Q: The target is a bacterial ribonuclease, VapC. Its sequence is: MYLLDTNIISELWKLSRGKADPVFESWFRVYTDRPLHISVVTLMELERGVLAKERKDPAQGAYLREWFSTVREKFQKRTLVIDGAVAECCAGLHVPDKAPENDAWIAATALAHGLTLVTRNVKDFERLPVRLLNPFEPAT

The starting design is a 66-residue minibinder: SSMELFKEVRELMRKVAYRLASKRQIKREYERIKRELEKNPNDALLLVFLDWIYMEVRMTGYPDNN

The predicted pose of the binder on its target:
């Protein structure tokens, strides 16, 4: 059904702190029982951010590492890999015009699996042939 | 019901954020809600959310009382 981009995982964390946008919270309430997926590219982006924080601020890095371990555990069976089908989809996204590389991999994962990409950054994906859902816009 | 559990998770979040309950009370509520959520395999995101709320208690200097 749905693939979450990396920023949506960060927004779920803000929600757990009571700091989320009310529109996003309403979306979360409706979608808590849906099959939600992430890409291995999202795991890489999150790991990269944790590594950077661990270098700059070890105490906050340890906190973020624990947070990330929760994401890895709970999404273990819902993390989609880059296989041949995803790779072929991704190649098509770079022709005729190159896309930002990680965004293309995430969009290709959604396309290859027939998923709707959940993102706040619709502009980053709007030229790509992937269905988009912005959980920060009111449902119509 | 999932809507009742969502409300309980939200209330637990509020208690942790505003320090409205002791560490021991938070742990008891966390474990009870977690057991209820594990009965329904479709509540995986609420489980992630619940674990993140409790992580604040485990990883910081959250008070044992008041």
């Amino acid at each position: 059904m749905y693939l979450l981009d990396t920023n949506i995982i960060s927004e779920l964390w803000k929600l757990s702190r009571g700091k989320a946008d009310p529109v996003f919270e309403s979306w979360f309430r409706v979608y808590t029982d849906r099959p939600l997926h992430i890409s291995v590219v999202t795991l890489m982006e999150l790991e990269r951010g944790v590594l950077a924080k661990e270098r700059k601020d070890p105490a906050q890095g340890a906190y973020l590492r624990e947070w990330f371990s929760t994401v890895r555990e709970k999404f273990q069976k819902r993390t989609l890999v880059i296989d041949g089908a995803v790779a072929e989809c991704c190649a098509g996204l770079h022709v005729p015009d190159k896309a930002p590389e990680n965004d293309a991999w995430i969009a290709a994962t959604a396309l290859a699996h027939g998923l709707t990409l959940v993102t706040r950054n619709v502009k980053d994906f709007e030229r790509l042939p992937v269905r988009l859902l912005n959980p920060f816009e009111p449902a119509t | 019901s999932s809507m009742e559990l969502f409300k309980e998770v939200r209330e637990l979040m509020r208690k942790v954020a505003y320090r409205l309950a002791s560490k021991r009370q938070i742990k008891r509520e966390y474990e009870r809600i977690k057991r209820e959520l594990e009965k329904n395999p479709n509540d995986a995101l609420l489980l992630v959310f619940l674990d993140w709320i409790y992580m604040e208690v485990r990883m910081t200097g959250y008070p044992d009382n008041n």

Where does it sit?

A: On a mostly helical surface. The target offers hydrophobic residues such as Leu12, Phe28 and Trp67, along with charged ones including Glu25, Arg29, Glu66 and Lys74. The binder meets them mainly with its first and third helices. All structures and outcomes here come from prediction rather than measurement.

Q: Sort the binder change Asp51Trp into one of three bins: stronger binder, weaker binder, or no change.

A: A weaker binder, by prediction. Asp51, in the binder's third helix, forms a salt bridge with target Lys74. The mutant has no reliable placement on the target, so poor accommodation of the bulky ring is only a guess.

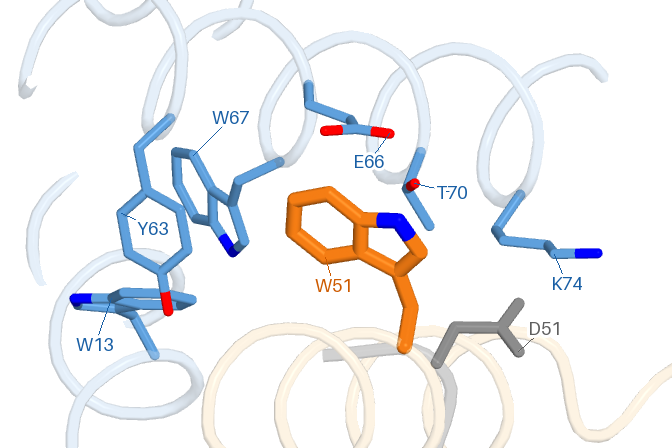
Asp51Trp, with the old side chain gray, the new one orange, and target residues including Thr70 and Lys74 blue. Throughout, dashed lines are the polar contacts of just the one model drawn; the text goes by what most predictions agree on, which may be fewer bonds.

Q: Might Met13Gln make this a weaker binder?

A: Yes, it is predicted to be weaker. Met13, in the binder's first helix, rests against target Ser16 and Gly18. A shorter, polar amide may fit there less well, but the mutant's position is too uncertain to tell.

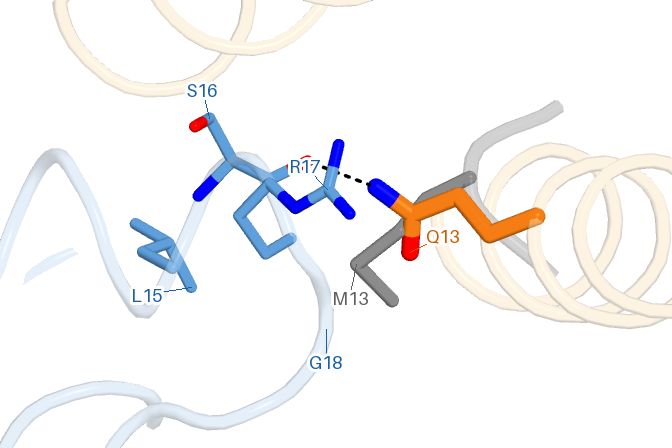
Met13Gln beside target Leu15, Ser16, Arg17 and Gly18.

Q: Does Asn42Leu disrupt association with the target?

A: No, predicted association is about the same. This residue, in the loop before the binder's third helix, trades contact with target Asp33 for contact with Pro35, plausibly an even exchange. The start remains the best design so far.

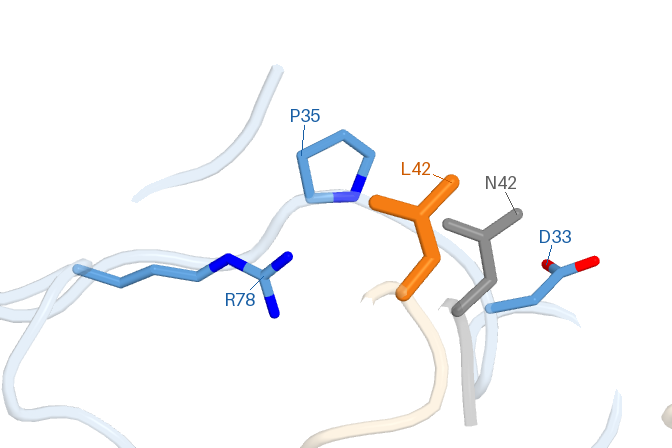
Asn42Leu with target Asp33, Pro35 and Arg78.

Q: Hypothetically, would Phe49Tyr make binding worse or better?

A: Worse, as modelled. Phe49, in the binder's third helix, lies against target Leu15, Ser16 and Phe28. The added hydroxyl may lack room or a polar partner, though there is no trustworthy mutant complex to confirm that.

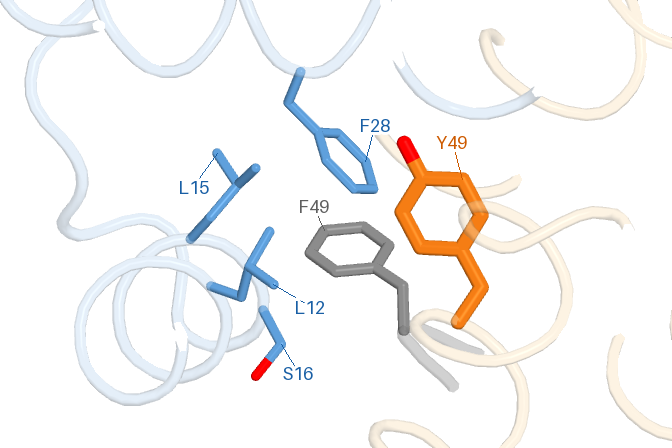
Phe49Tyr laid onto the earlier design's pose, with target Leu12, Leu15, Ser16 and Phe28.

Q: Classify the effect of Phe49Tyr plus Trp52Met on affinity: enhancing, neutral, or detrimental?

A: Detrimental, by prediction. Trp52, also in the binder's third helix, spans target Leu12, Trp13, Ser16, Trp67, Thr70 and Val71, a surface methionine probably cannot cover. The mutant cannot be placed with confidence, however, and Phe49Tyr is unfavorable alone, so the share due to Trp52Met is unknown.

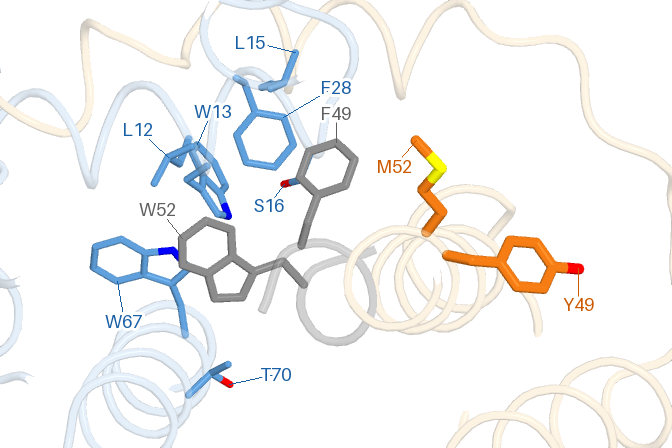
Phe49Tyr and Trp52Met laid onto the earlier design's pose, with target Leu12, Trp13, Phe28 and Trp67.

Q: Is the interaction likely to be reinforced by Leu45Ala?

A: Yes, the predicted gain is large, and this becomes the best design so far. Leu45, early in the binder's third helix, touches target Leu12, Phe28, Thr32 and Leu36; alanine keeps only Phe28. Elsewhere, binder Ser2 gains target Asp33, binder Phe6 takes over target Thr32 from binder Leu46, binder Asn42 shifts from target Asp33 to Arg34, and binder Met13 leaves target Gly18. Leucine may be too bulky here, with its removal letting the surfaces settle together.

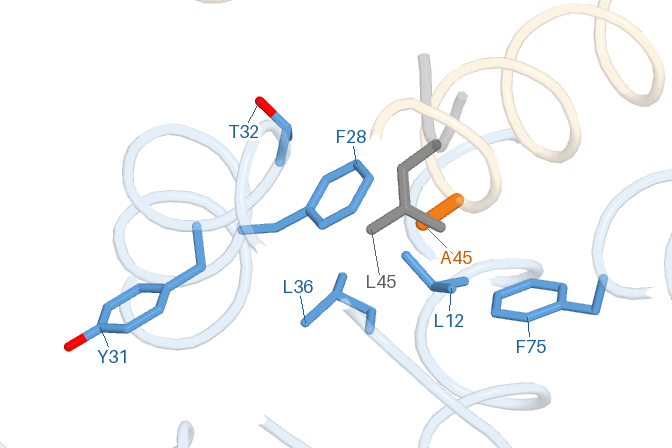
Leu45Ala among target Leu12, Phe28, Thr32 and Leu36.

Q: Building on Leu45Ala, which bin takes Lys7Asp plus Met13Arg: stronger, weaker, or no change?

A: Stronger, by prediction, and both first-helix changes carry forward. Binder Lys7 has no persistent partner, whereas aspartate forms a salt bridge with target Arg29. Binder Met13 touches just Ser16 on the target; arginine keeps that, reaches Gly18, hydrogen-bonds to the Leu15 backbone and pairs with Glu25. Each new charge meets an opposite one, but this mutant cannot divide the credit.

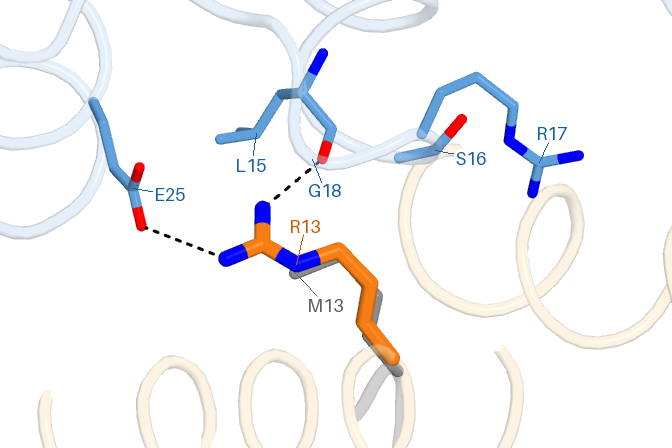
Met13Arg with target Leu15, Ser16, Gly18 and Glu25.

Q: Would Arg58Glu make that design a weaker binder?

A: Yes, weaker binding is expected. Arg58, in the binder's third helix, forms a salt bridge with target Glu66. Glutamate makes no lasting contact, and its negative charge presumably suits that acidic neighbor poorly.

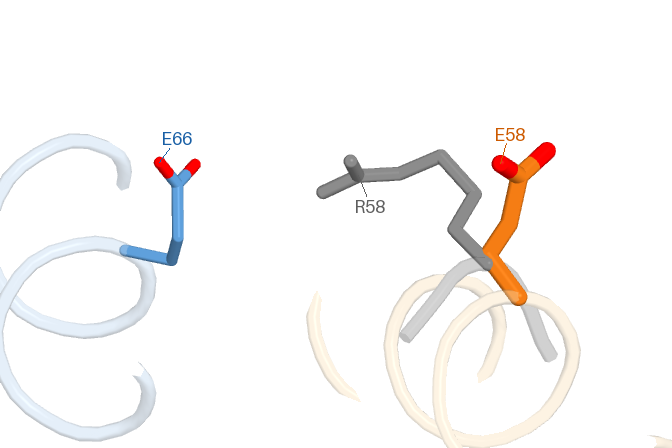
Arg58Glu beside target Glu66.

Q: Does Met59Val disrupt association?

A: No, computed association is essentially unaffected. Met59, late in the binder's third helix, touches target Tyr63 and Glu66. Valine retains only Tyr63, suggesting that the other contact adds little.

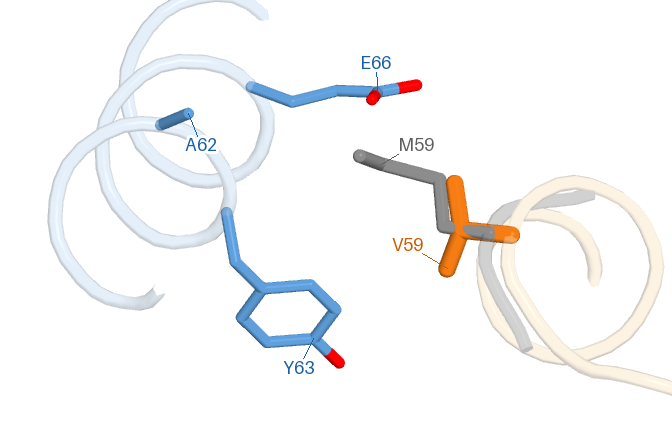
Met59Val with target Ala62, Tyr63 and Glu66.

Q: Would Phe6Trp together with Trp52Leu make binding worse or better?

A: Worse, as predicted. In the binder's first helix, Phe6 touches target Glu25, Phe28 and Arg29, and tryptophan adds Leu15 and Thr32. But leucine at binder position 52 keeps only target Leu12, Ser16 and Trp67, losing Trp13, Thr70, Val71 and hydrogen bonds with Arg17 and the Trp67 backbone. Binder Asp7 also loses its salt bridge. Removing the broad ring at 52 is a plausible cause, though neither change is isolated.

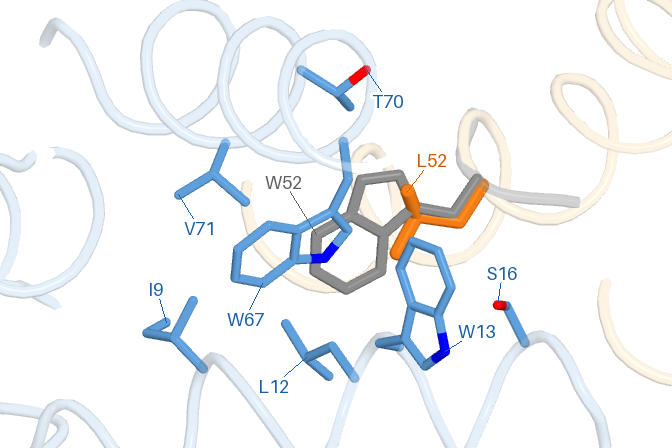
Trp52Leu among target Leu12, Trp13, Ser16, Trp67, Thr70 and Val71.

Q: Is the effect of Asn42Val on affinity enhancing, neutral, or detrimental?

A: Detrimental, as computed. In the best design so far, binder Asn42 hydrogen-bonds to the target's Asp33 backbone and Arg78, and touches Arg34 and Pro35. Valine's side chain cannot form those bonds and only grazes Arg78. Binder Arg13 also rearranges, losing its bridge to target Glu25. Leucine may be tolerated in the starting design because asparagine lacks those hydrogen bonds there.

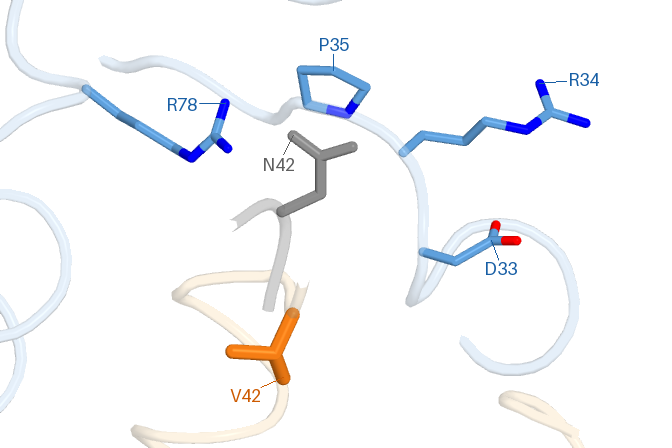
Asn42Val with target Asp33, Arg34, Pro35 and Arg78.

Q: Is Ile53Lys likely to reinforce the interaction?

A: No, it is predicted to undermine it. Ile53, in the binder's third helix, rests on target Ser16, while lysine merely brushes target Glu66. Binder Arg13 also loses its hold on target Leu15 and Gly18. A long, charged side chain may unsettle how the helices sit.

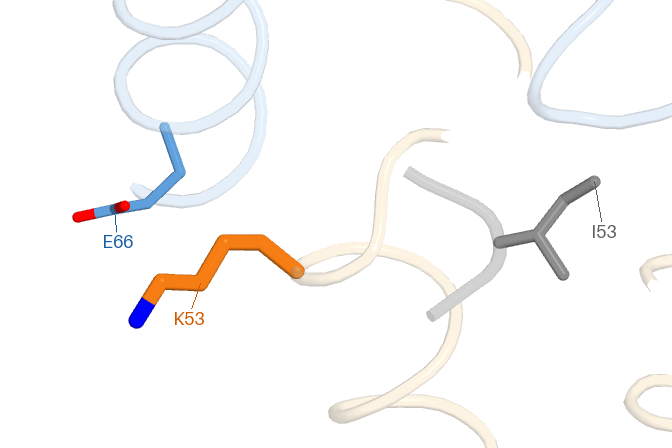
Ile53Lys with target Glu66, the old binder laid onto the new pose.

Q: How does Asp7Pro sort: stronger binder, weaker binder, or no change?

A: A far weaker binder, by prediction. Proline cannot keep the salt bridge from binder Asp7 to target Arg29, and it lacks the backbone hydrogen that helices use. It may distort the first helix, though no dependable complex emerges to show this.

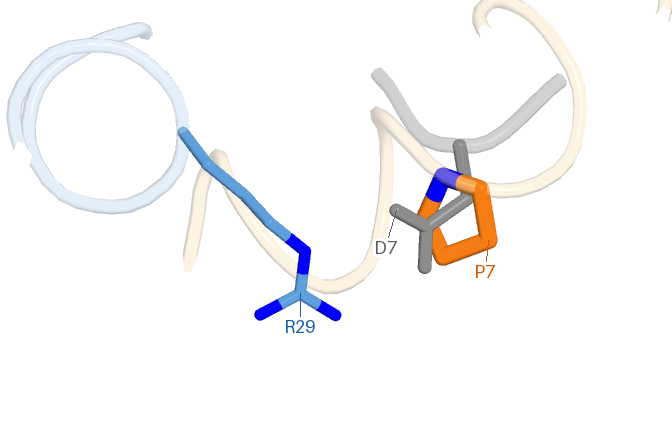
Asp7Pro laid onto the earlier design's pose, with target Arg29.

Q: I wonder whether Met3Ala makes this a weaker binder.

A: Not weaker, just about equivalent in the prediction. Met3, early in the binder's first helix, leans on target Arg29, which alanine scarcely reaches, while binder Leu46 gains target Phe28. The methionine seems dispensable, but the change is not kept.

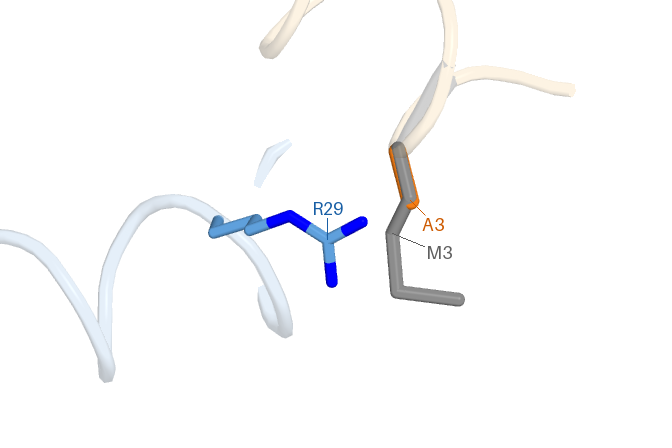
Met3Ala beside target Arg29.

Q: Does Met55Val disrupt association?

A: Yes, modelled association suffers. Met55, in the binder's third helix, reaches target Trp13, Tyr63, Glu66 and Trp67. Valine keeps only Glu66. It is probably too short to reach the aromatic rings, and a hydrogen bond gained between binder Glu56 and target Tyr63 apparently does not compensate.

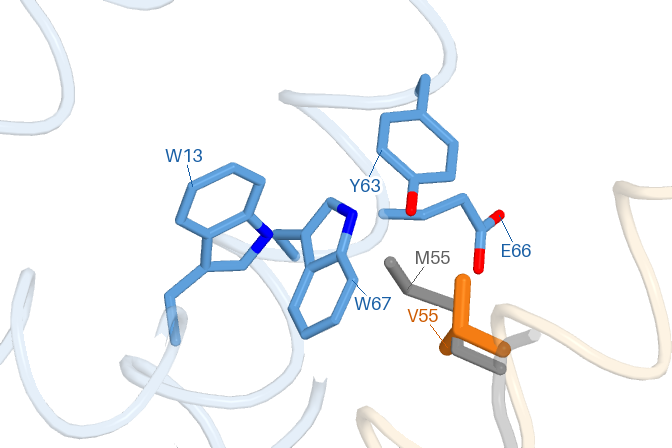
Met55Val among target Trp13, Tyr63, Glu66 and Trp67.

Q: Hypothetically, is binding worse or better with Arg13Ile?

A: Far worse, by prediction. Isoleucine still touches target Ser16 but gives up arginine's contact with Gly18, its hydrogen bond to the Leu15 backbone and its salt bridge with Glu25. Since binder Asp7 is still present, this suggests that arginine's reach and charged tip matter in their own right.

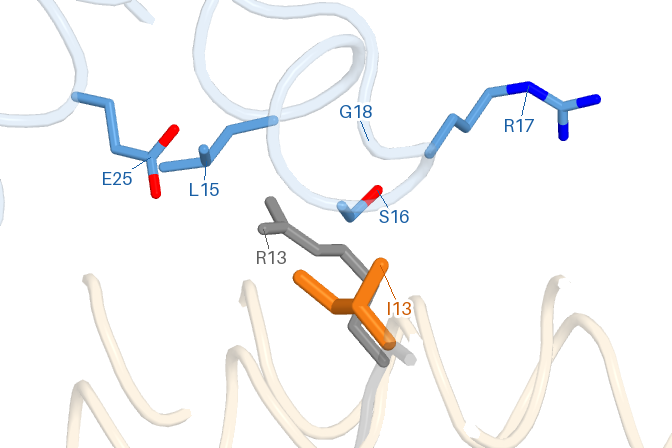
Arg13Ile with target Leu15, Ser16, Gly18 and Glu25.

Q: Classify the effect of Phe49Val on affinity: enhancing, neutral, or detrimental?

A: Greatly enhancing, as computed, and this becomes the best design so far. Binder Phe49 at this stage touches target Leu15 and Ser16. Valine keeps both and adds Leu12, while binder Leu46 regains target Phe28. Together with the tyrosine result, this suggests a tight space that suits a compact hydrophobic side chain better than a ring.

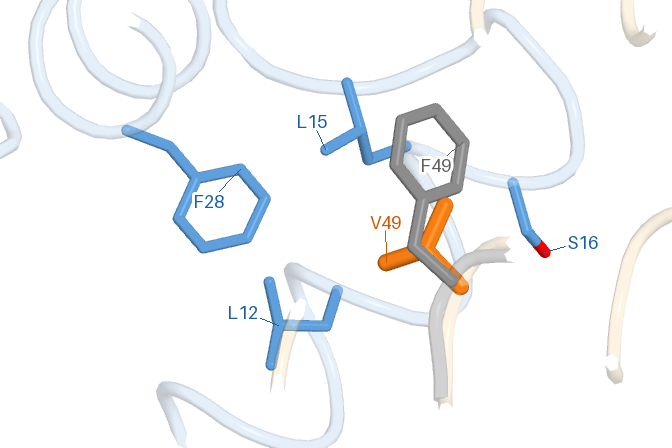
Phe49Val among target Leu12, Leu15, Ser16 and Phe28.

Q: With Phe49Val kept, is Met59Phe likely to reinforce the interaction?

A: No, the prediction leaves it much as it is. Phenylalanine touches target Tyr63 and Glu66 just as methionine does, and the ring brings no apparent benefit. Methionine stays.

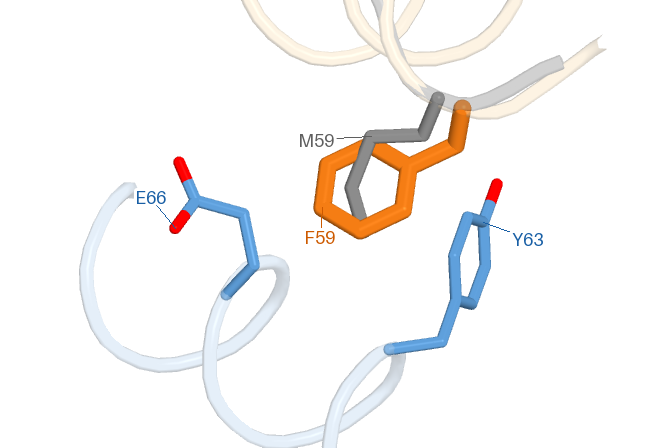
Met59Phe beside target Tyr63 and Glu66.

Q: Which bin takes Asp51Ala: stronger binder, weaker binder, or no change?

A: No appreciable change is predicted, and aspartate stays. Binder Asp51 touches target Thr70 and pairs with Lys74, while alanine only skims both. The salt bridge therefore seems to add little, which points toward bulk as the trouble with Asp51Trp, although that mutant has a different background.

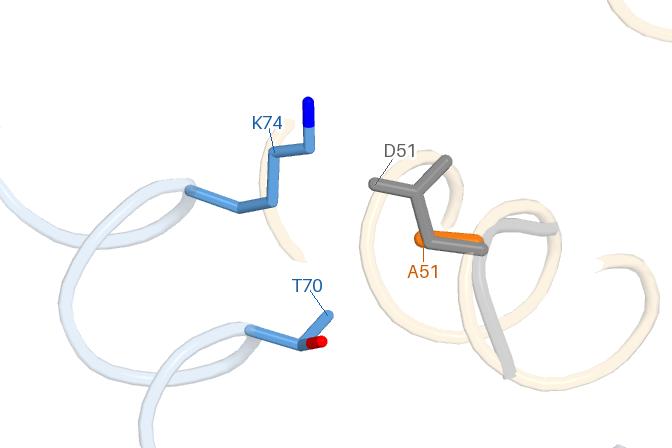
Asp51Ala beside target Thr70 and Lys74.

Q: Which design is best overall?

A: The one carrying Lys7Asp, Met13Arg, Leu45Ala and Phe49Val. It is predicted to bind far better than the start, with a confidently modelled interface. Its sequence is: SSMELFDEVRELRRKVAYRLASKRQIKREYERIKRELEKNPNDAALLVVLDWIYMEVRMTGYPDNN

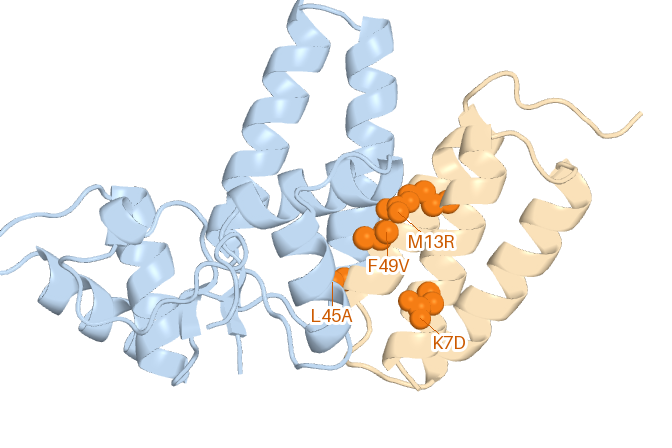
The final complex, with the target pale blue, the binder pale orange, and side chains that differ from the start as orange spheres.

Q: What does this target want from a binder?

A: The predictions favor a third helix with side chains sized to their places. Binder positions 45 and 49 do best with compact alanine and valine, facing the target's Leu12, Leu15 and Phe28 patch. Farther along, the long Met55 and probably the broad Trp52 of the binder suit the aromatic surface around target Trp13 and Trp67, and binder position 53 prefers isoleucine to lysine.

Around that core, the predictions favor matched polar partners: binder Arg13 with target Glu25 and the Leu15 backbone, binder Arg58 with target Glu66, and binder Asn42 with the target's Asp33 backbone and Arg78. Binder Asp7 complements target Arg29, though its separate benefit is unresolved. Binder positions 3 and 51 tolerate alanine, and 59 accepts valine or phenylalanine.

The choices they disfavor in the binder are bulk at 45, 49 or 51, glutamine or isoleucine at 13, valine at 42 or 55, lysine at 53, a negative charge at 58, and proline at 7 within the first helix.